Nanobody recognition of a putative PemK protein

The target is a putative PemK from Actinomycetes, named for a family of toxins found in bacterial toxin–antitoxin systems. The chain used here may be a single domain of the protein.

Target sequence: MIRGAVYRVDLGEARRGHEQRSRRYGLVLSPTDMAWSVATIVPTSTRAQPAVFRPEIELGGVPTRFLVDQLRSIDVRFLHGEPAYFLHREEFEEVEVAVSRYLGL

The site lies mainly near the C-terminus, where a strand leads through a loop into a helix, and includes a few residues from the N-terminus. The binder is a nanobody of 124 residues, numbered sequentially rather than by an antibody scheme.

Starting nanobody: QVQLVESGGGLVQTGDSLRLSCAASGRIDDNYILGWFRQAPGKERELVAAIVIYYGATYYADFAKGRFTISRDNAKNMLYLRMSSLKPEDTAVYYCAAESGRITLSRPENYDYWGQGTQVTVSS

At the outset, the nanobody's CDR3 runs along target residues E82 to H88. CDR2 covers the target's F86 and N-terminal segment, and CDR1 reaches the helix at target R89 and E90. Every mutation below is in the nanobody, and each step is compared with the working design, the best found up to that point. All structures and effects on binding come from calculation, not from experiment.

Step 1. Y54I/A57I/R102Y/S106R alters CDR2 and CDR3 together. Y54 rests against target R89, A57 touches target I2, and S106 hydrogen-bonds to target E82. R102 pairs its backbone with target F86, lies against F86 and H88, and forms a salt bridge with target E91. The variant underperforms in silico and is dropped. It cannot be placed reliably on the target, so neither its contacts nor the share of each mutation can be judged.

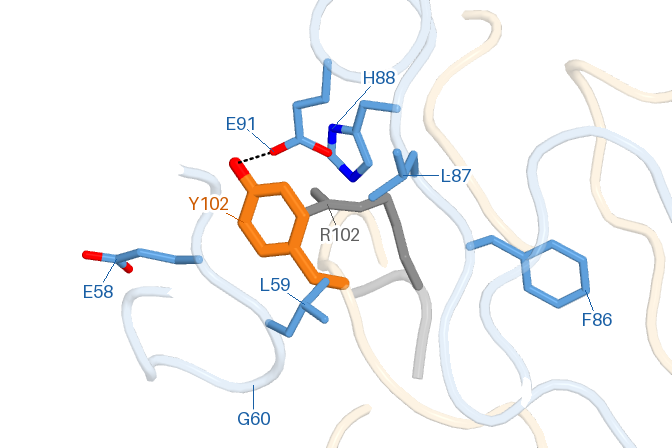
R102Y near target F86, H88 and E91, with the old side chain in gray, the new one in orange and target residues in blue. Only one of the repeated predictions is pictured each time, with dashes for its possible hydrogen bonds; the description keeps to bonds found in a majority of the models.

Step 2. S100H replaces a CDR3 serine whose backbone hydrogen-bonds to target H88. The result is a predicted gain, and S100H enters the working design. Histidine keeps that bond and adds no other contact, so the interface does not explain the gain. The larger side chain may influence how the loop sits.

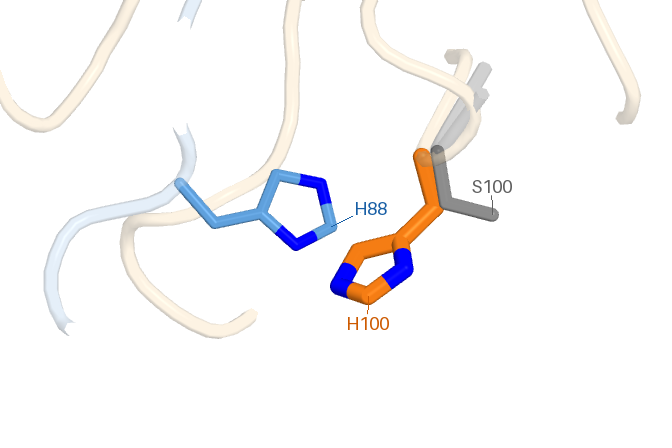
S100H beside target H88.

Step 3. Y55R exchanges a CDR2 tyrosine that nestles among target R3, G4, F86, L87 and F92 and hydrogen-bonds to the L87 backbone. This variant is expected to be a weaker binder, and the tyrosine stays. No dependable model of the complex emerges. A flat ring with a hydroxyl probably suits this partly aromatic recess better than a flexible cation, especially with target R3 nearby.

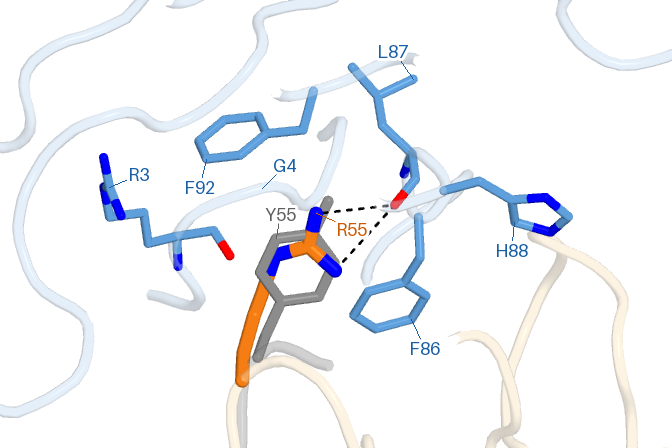
Y55R among target R3, G4, F86, L87 and F92.

Step 4. S106G removes a CDR3 side chain at a position that hydrogen-bonds to target E82 through both hydroxyl and backbone. Predicted binding is essentially unchanged, and the working design keeps its serine. Glycine makes no lasting contact with the target, which suggests that these bonds contribute little. Hydrogen bonds at the rim of an interface often merely replace bonds to water.

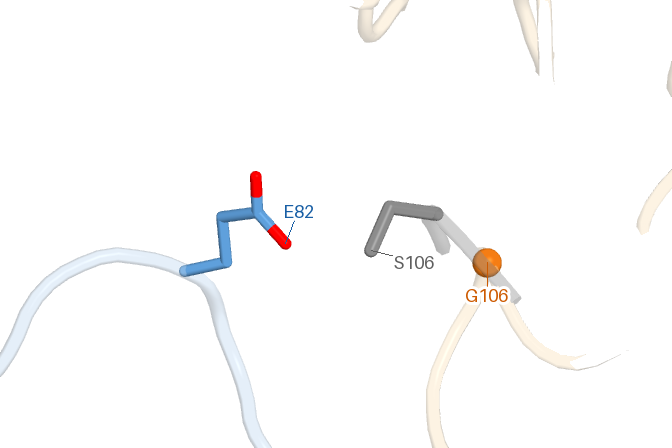
S106G next to target E82.

Step 5. Y54D/L105F changes the CDR2 tyrosine lying against target R89 and the CDR3 leucine lying against target F86. A large predicted loss follows, and both are discarded. The binding mode is left uncertain. Aspartate might pair with arginine but offers none of tyrosine's broad surface, while phenylalanine could crowd the space around target F86; either or both may be responsible.

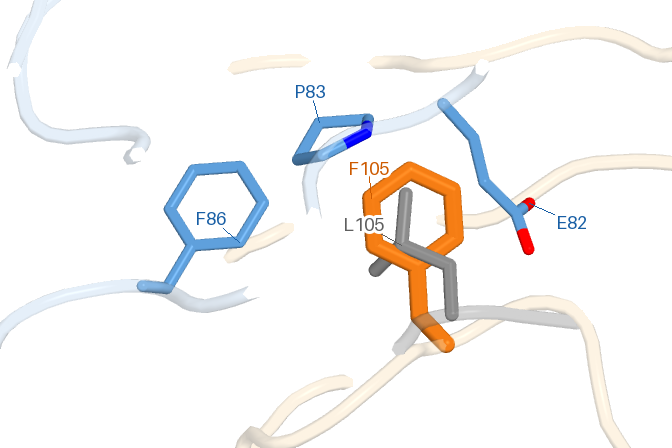
L105F near target E82, P83 and F86.

Step 6. N31Y/Y59Q involves CDR1 and CDR2. N31 sits against target H88 and hydrogen-bonds to target E90 and the backbone of target R89, while Y59 touches target E82. The pair underperforms badly in silico and is not kept. With no trustworthy docked structure, the cause is open. A bulky tyrosine would plausibly struggle to reproduce asparagine's short-range bonds at the start of the helix, but the effect of Y59Q cannot be separated from it.

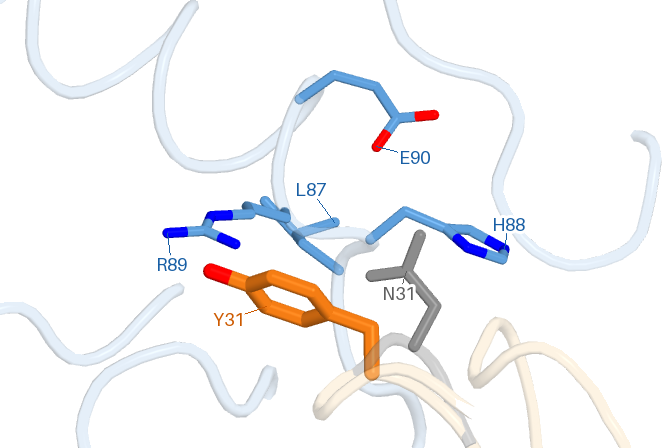
N31Y beside target H88, R89 and E90.

Step 7. R102L/T104R moves an arginine along CDR3. Besides its contacts with target F86, H88 and E91, R102 in the working design hydrogen-bonds to the backbone of target E58; T104 leans on target E82. The double mutant outperforms the working design in silico and replaces it. L102 gives up the salt bridge and the E58 bond but preserves the backbone pairing with target F86 and the packing against F86 and H88. R104 pairs backbone to backbone with target A84 and rests against it, and the nanobody's I103 now meets target Y85. CDR3 seems to lie more snugly along the target strand, although neither mutation can be credited alone.

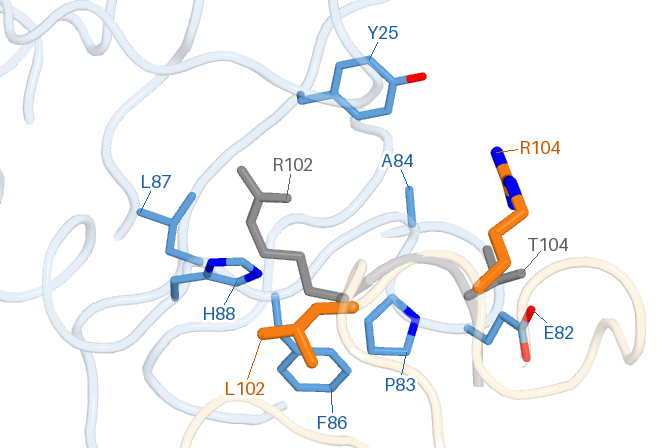
R102L and T104R along target E82, A84, F86 and H88.

Step 8. V52I/Y59R modifies two CDR2 residues: V52, in contact with target F86, and Y59, which only grazes target P83. The variant is expected to be a much weaker binder and is set aside. I52 still meets target F86, now joined by the nanobody's I33, while R59 contacts target I2 and the nanobody's A57 loses its contact there. These modest shifts do not account for so large a loss.

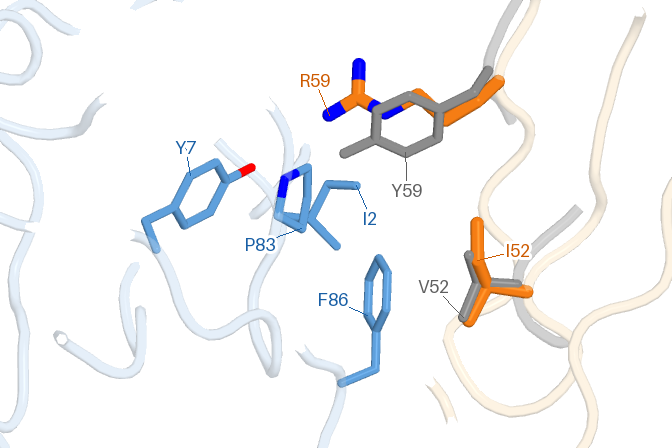
Y59R and V52I near target I2, P83 and F86.

Step 9. V52I/H100K/G101N/R104Q combines one CDR2 mutation with three in CDR3. V52 touches target F86, the H100 backbone bonds to target H88, G101 brushes the same histidine, and R104 pairs with and rests on target A84. Together they give a predicted gain, and all four are carried forward. Each new residue repeats its predecessor's contacts, and the nanobody's Y55 loses its packing against target L87, so the contacts offer no clear explanation. Isoleucine's extra methyl group may fill space beside target F86, but its contribution is not isolated.

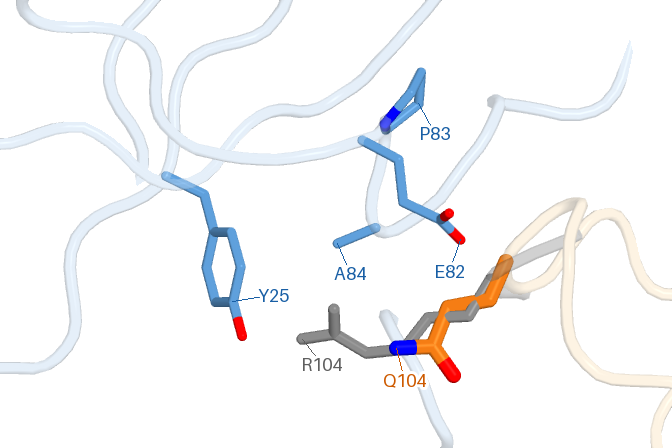
R104Q near target E82, P83 and A84.

Step 10. I52V/Y59G/L102M/Q104I alters I52 on target F86, Y59 at the fringe of target E82, L102 on target F86 and H88, and Q104 on target A84. The combination is a predicted loss, so the working design stands. V52 and M102 retain the earlier contacts, but G59 has no persistent partner, and I104 touches target A84 without the backbone hydrogen bond. Weaker strand pairing is one possible cause among several.

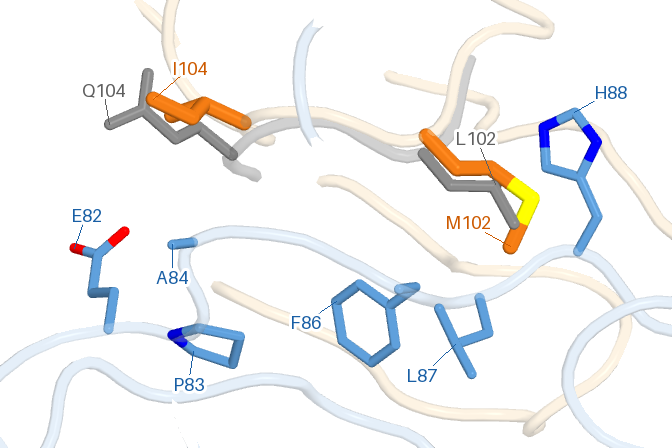
L102M and Q104I along target A84, F86 and H88.

Step 11. Y59P substitutes proline for the CDR2 tyrosine that lightly touches target E82. In silico it underperforms, and it is rejected. Proline makes no sustained contact with the target. Since the original contact is so light, the cost may lie in the nanobody's backbone, where proline restricts the geometry and removes a hydrogen-bond donor.

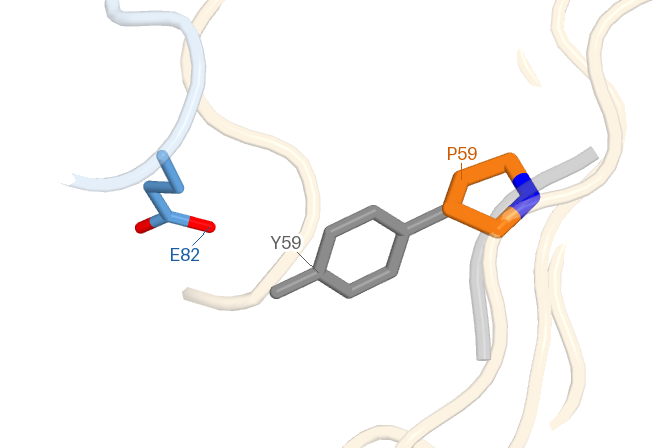
Y59P near target E82.

Step 12. N31G strips away the CDR1 side chain that lies against target H88 and hydrogen-bonds to target E90 and the R89 backbone. The predicted loss is large, and asparagine is retained. Glycine makes none of these contacts, and the backbone bond from the nanobody's K100 to target H88 also disappears, although its Y59 picks up target P83. N31 thus appears to anchor the nanobody at the start of the helix and to steady CDR3. A need for a compact polar group would also fit step 6.

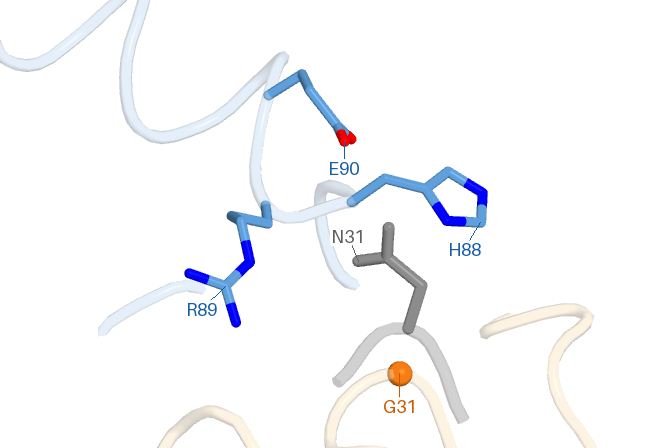
N31G beside target H88, R89 and E90.

Step 13. D30E/N101L lengthens the CDR1 aspartate that forms a salt bridge with target R89 and replaces the CDR3 asparagine that skims target H88. A weaker binder is expected, and neither mutation is adopted. E30 keeps the salt bridge and lies against the arginine, but its charge comes close to target E90. L101 makes only the same faint contact as before. Repulsion between the two glutamates is a plausible cause, though a leucine with little to bury may also contribute.

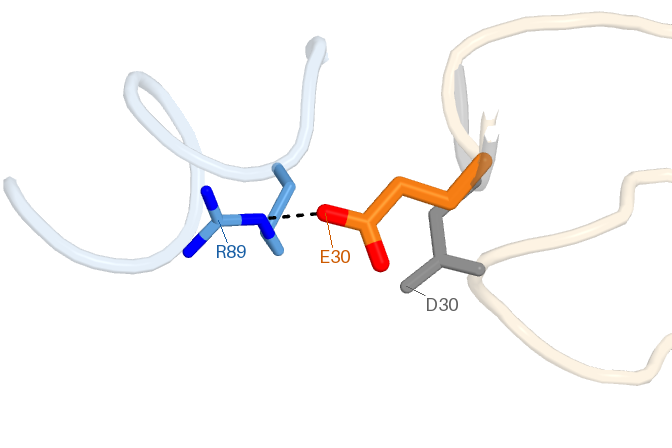
D30E next to target R89.

Step 14. A57R/Y59R puts two arginines into CDR2, where A57 has slight contact with target I2 and Y59 with target E82. The variant underperforms by a wide margin in silico and goes no further. Its position on the target cannot be established. Two long, like-charged side chains so close together may crowd this edge of the interface.

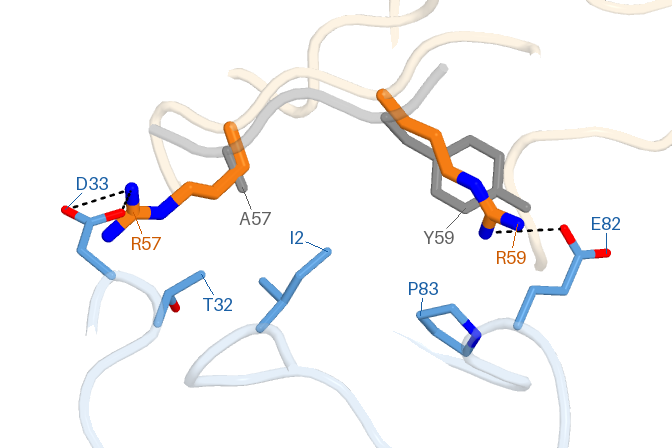
A57R and Y59R near target I2, D33, E82 and P83.

Step 15. E99Q neutralizes a CDR3 glutamate that has no regular contact with the target. The mutant is expected to be a stronger binder and becomes the working design. Glutamine makes no such contact either, so any explanation is indirect. Removing a negative charge may ease the approach to a site bearing target E82, E90 and E91, or may help CDR3 hold its shape.

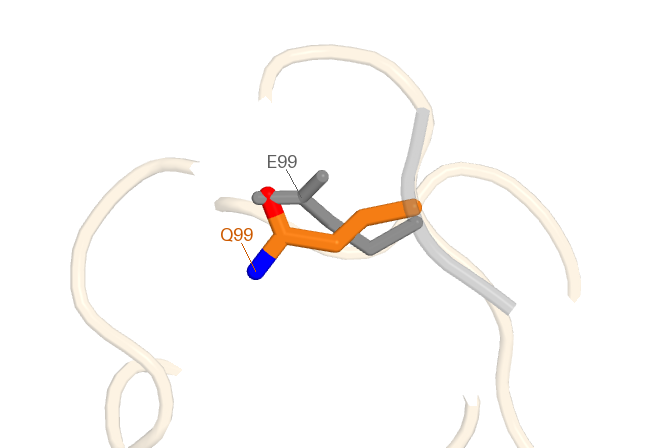
E99Q, with no target residue close enough to be drawn.

Step 16. I103L swaps the CDR3 isoleucine lying against target Y85 for its isomer. The predicted effect is neutral, and isoleucine remains. Leucine covers the same ring. Nearby, the nanobody's Q104 trades its packing on target A84 for contact and a hydrogen bond with target E82, while its L105 loses a backbone bond to E82. These exchanges appear to balance, and either aliphatic shape seems to serve.

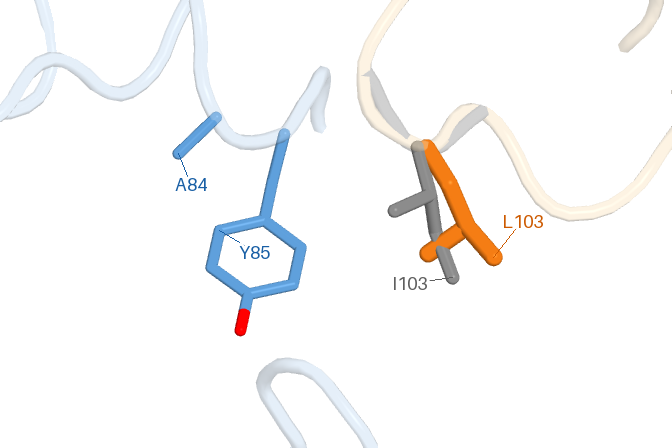
I103L beside target A84 and Y85.

Step 17. Q104R restores arginine at the CDR3 position that rests on target A84 and pairs with its backbone. In silico the two designs perform alike, so glutamine is kept. Arginine preserves both interactions and adds a salt bridge to target E82, while the nanobody's L105 loses its backbone bond to that residue. The ion pair may only offset the lost bond and the cost of shedding water.

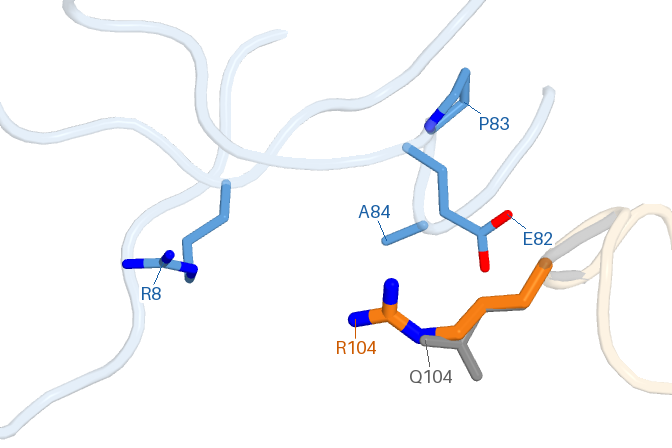
Q104R near target R8, E82 and A84.

Step 18. Y59R, this time alone, replaces the CDR2 tyrosine now resting against target E82. No appreciable gain or loss is predicted, and the tyrosine stays. R59 instead contacts target I2 and forms a salt bridge with target D33, and the nanobody's A57 also settles against I2. One set of peripheral contacts apparently substitutes for another. The losses in steps 8 and 14 therefore probably depend on the accompanying mutation or the surrounding sequence.

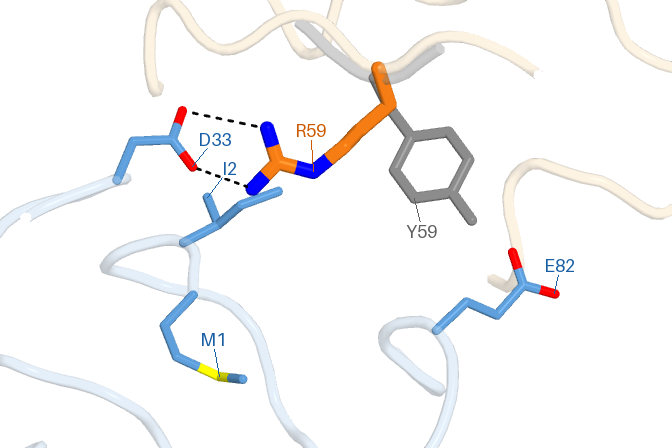
Y59R near target I2, D33 and E82.

Step 19. K100S/L102F changes the CDR3 lysine whose backbone bonds to target H88 and the leucine that pairs with target F86 and covers F86 and H88. The outcome is a predicted loss, and the pair is discarded. Both positions keep their contacts, F102 also reaches target L87, and the nanobody's Y59 gains target P83. However, its N31 loses the hydrogen bonds to target R89 and E90. The larger ring may displace CDR1, although serine at position 100 was also the less favored residue in step 2.

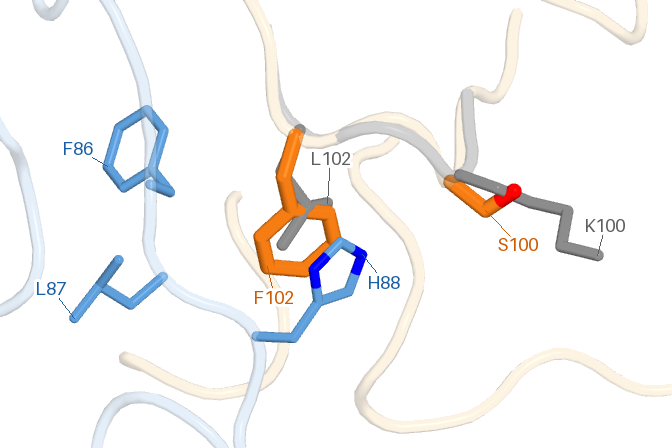
L102F and K100S beside target F86, L87 and H88.

The best design overall is the one reached in step 15, which differs from the start by V52I/E99Q/S100K/G101N/R102L/T104Q. It is expected to be a much stronger binder than the starting nanobody, and its interface is modelled with confidence.

Final nanobody: QVQLVESGGGLVQTGDSLRLSCAASGRIDDNYILGWFRQAPGKERELVAAIIIYYGATYYADFAKGRFTISRDNAKNMLYLRMSSLKPEDTAVYYCAAQKNLIQLSRPENYDYWGQGTQVTVSS

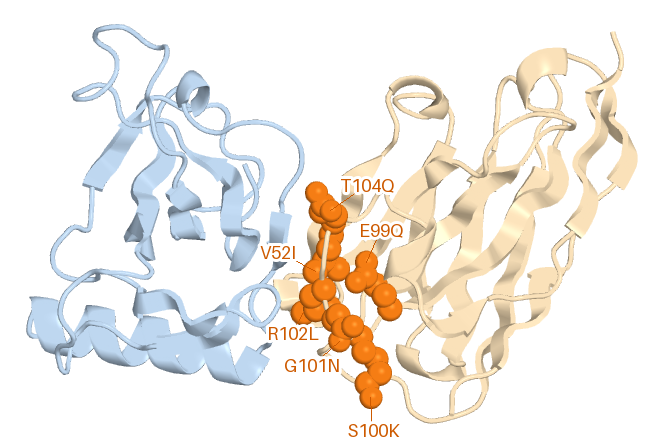
The final complex, with the target in pale blue, the nanobody in pale orange and the side chains that differ from the start as orange spheres.

The predictions favor a binder that pairs with the target's strand and surrounds its F86 with nonpolar side chains. In this nanobody, L102 and Q104 bond backbone to backbone with target F86 and A84, while I33, I52, L102 and L105 cover the F86 ring. Position 103 takes isoleucine or leucine against target Y85, and position 104 takes glutamine or arginine. Leucine is the best-supported choice at 102, though it was never compared with another residue in isolation.

Two further anchors are favored: a tyrosine at binder position 55, between the target's N-terminus and F92, and a small amide at position 31, bonding to target R89 and E90. The neighboring D30 and Y54 hold target R89 through charge and packing. Behind the contacts, the models prefer neutral glutamine to glutamate at position 99, and histidine to serine at position 100, where the final design carries lysine.

The predictions argue against removing the N31 side chain, putting arginine at 55 or placing proline at 59. With less certainty, they also disfavor bulky rings at 31, 102 and 105, paired arginines in CDR2, and an acid that reaches toward target E90. Added salt bridges at the rim, to target E82 or D33, bring no predicted advantage.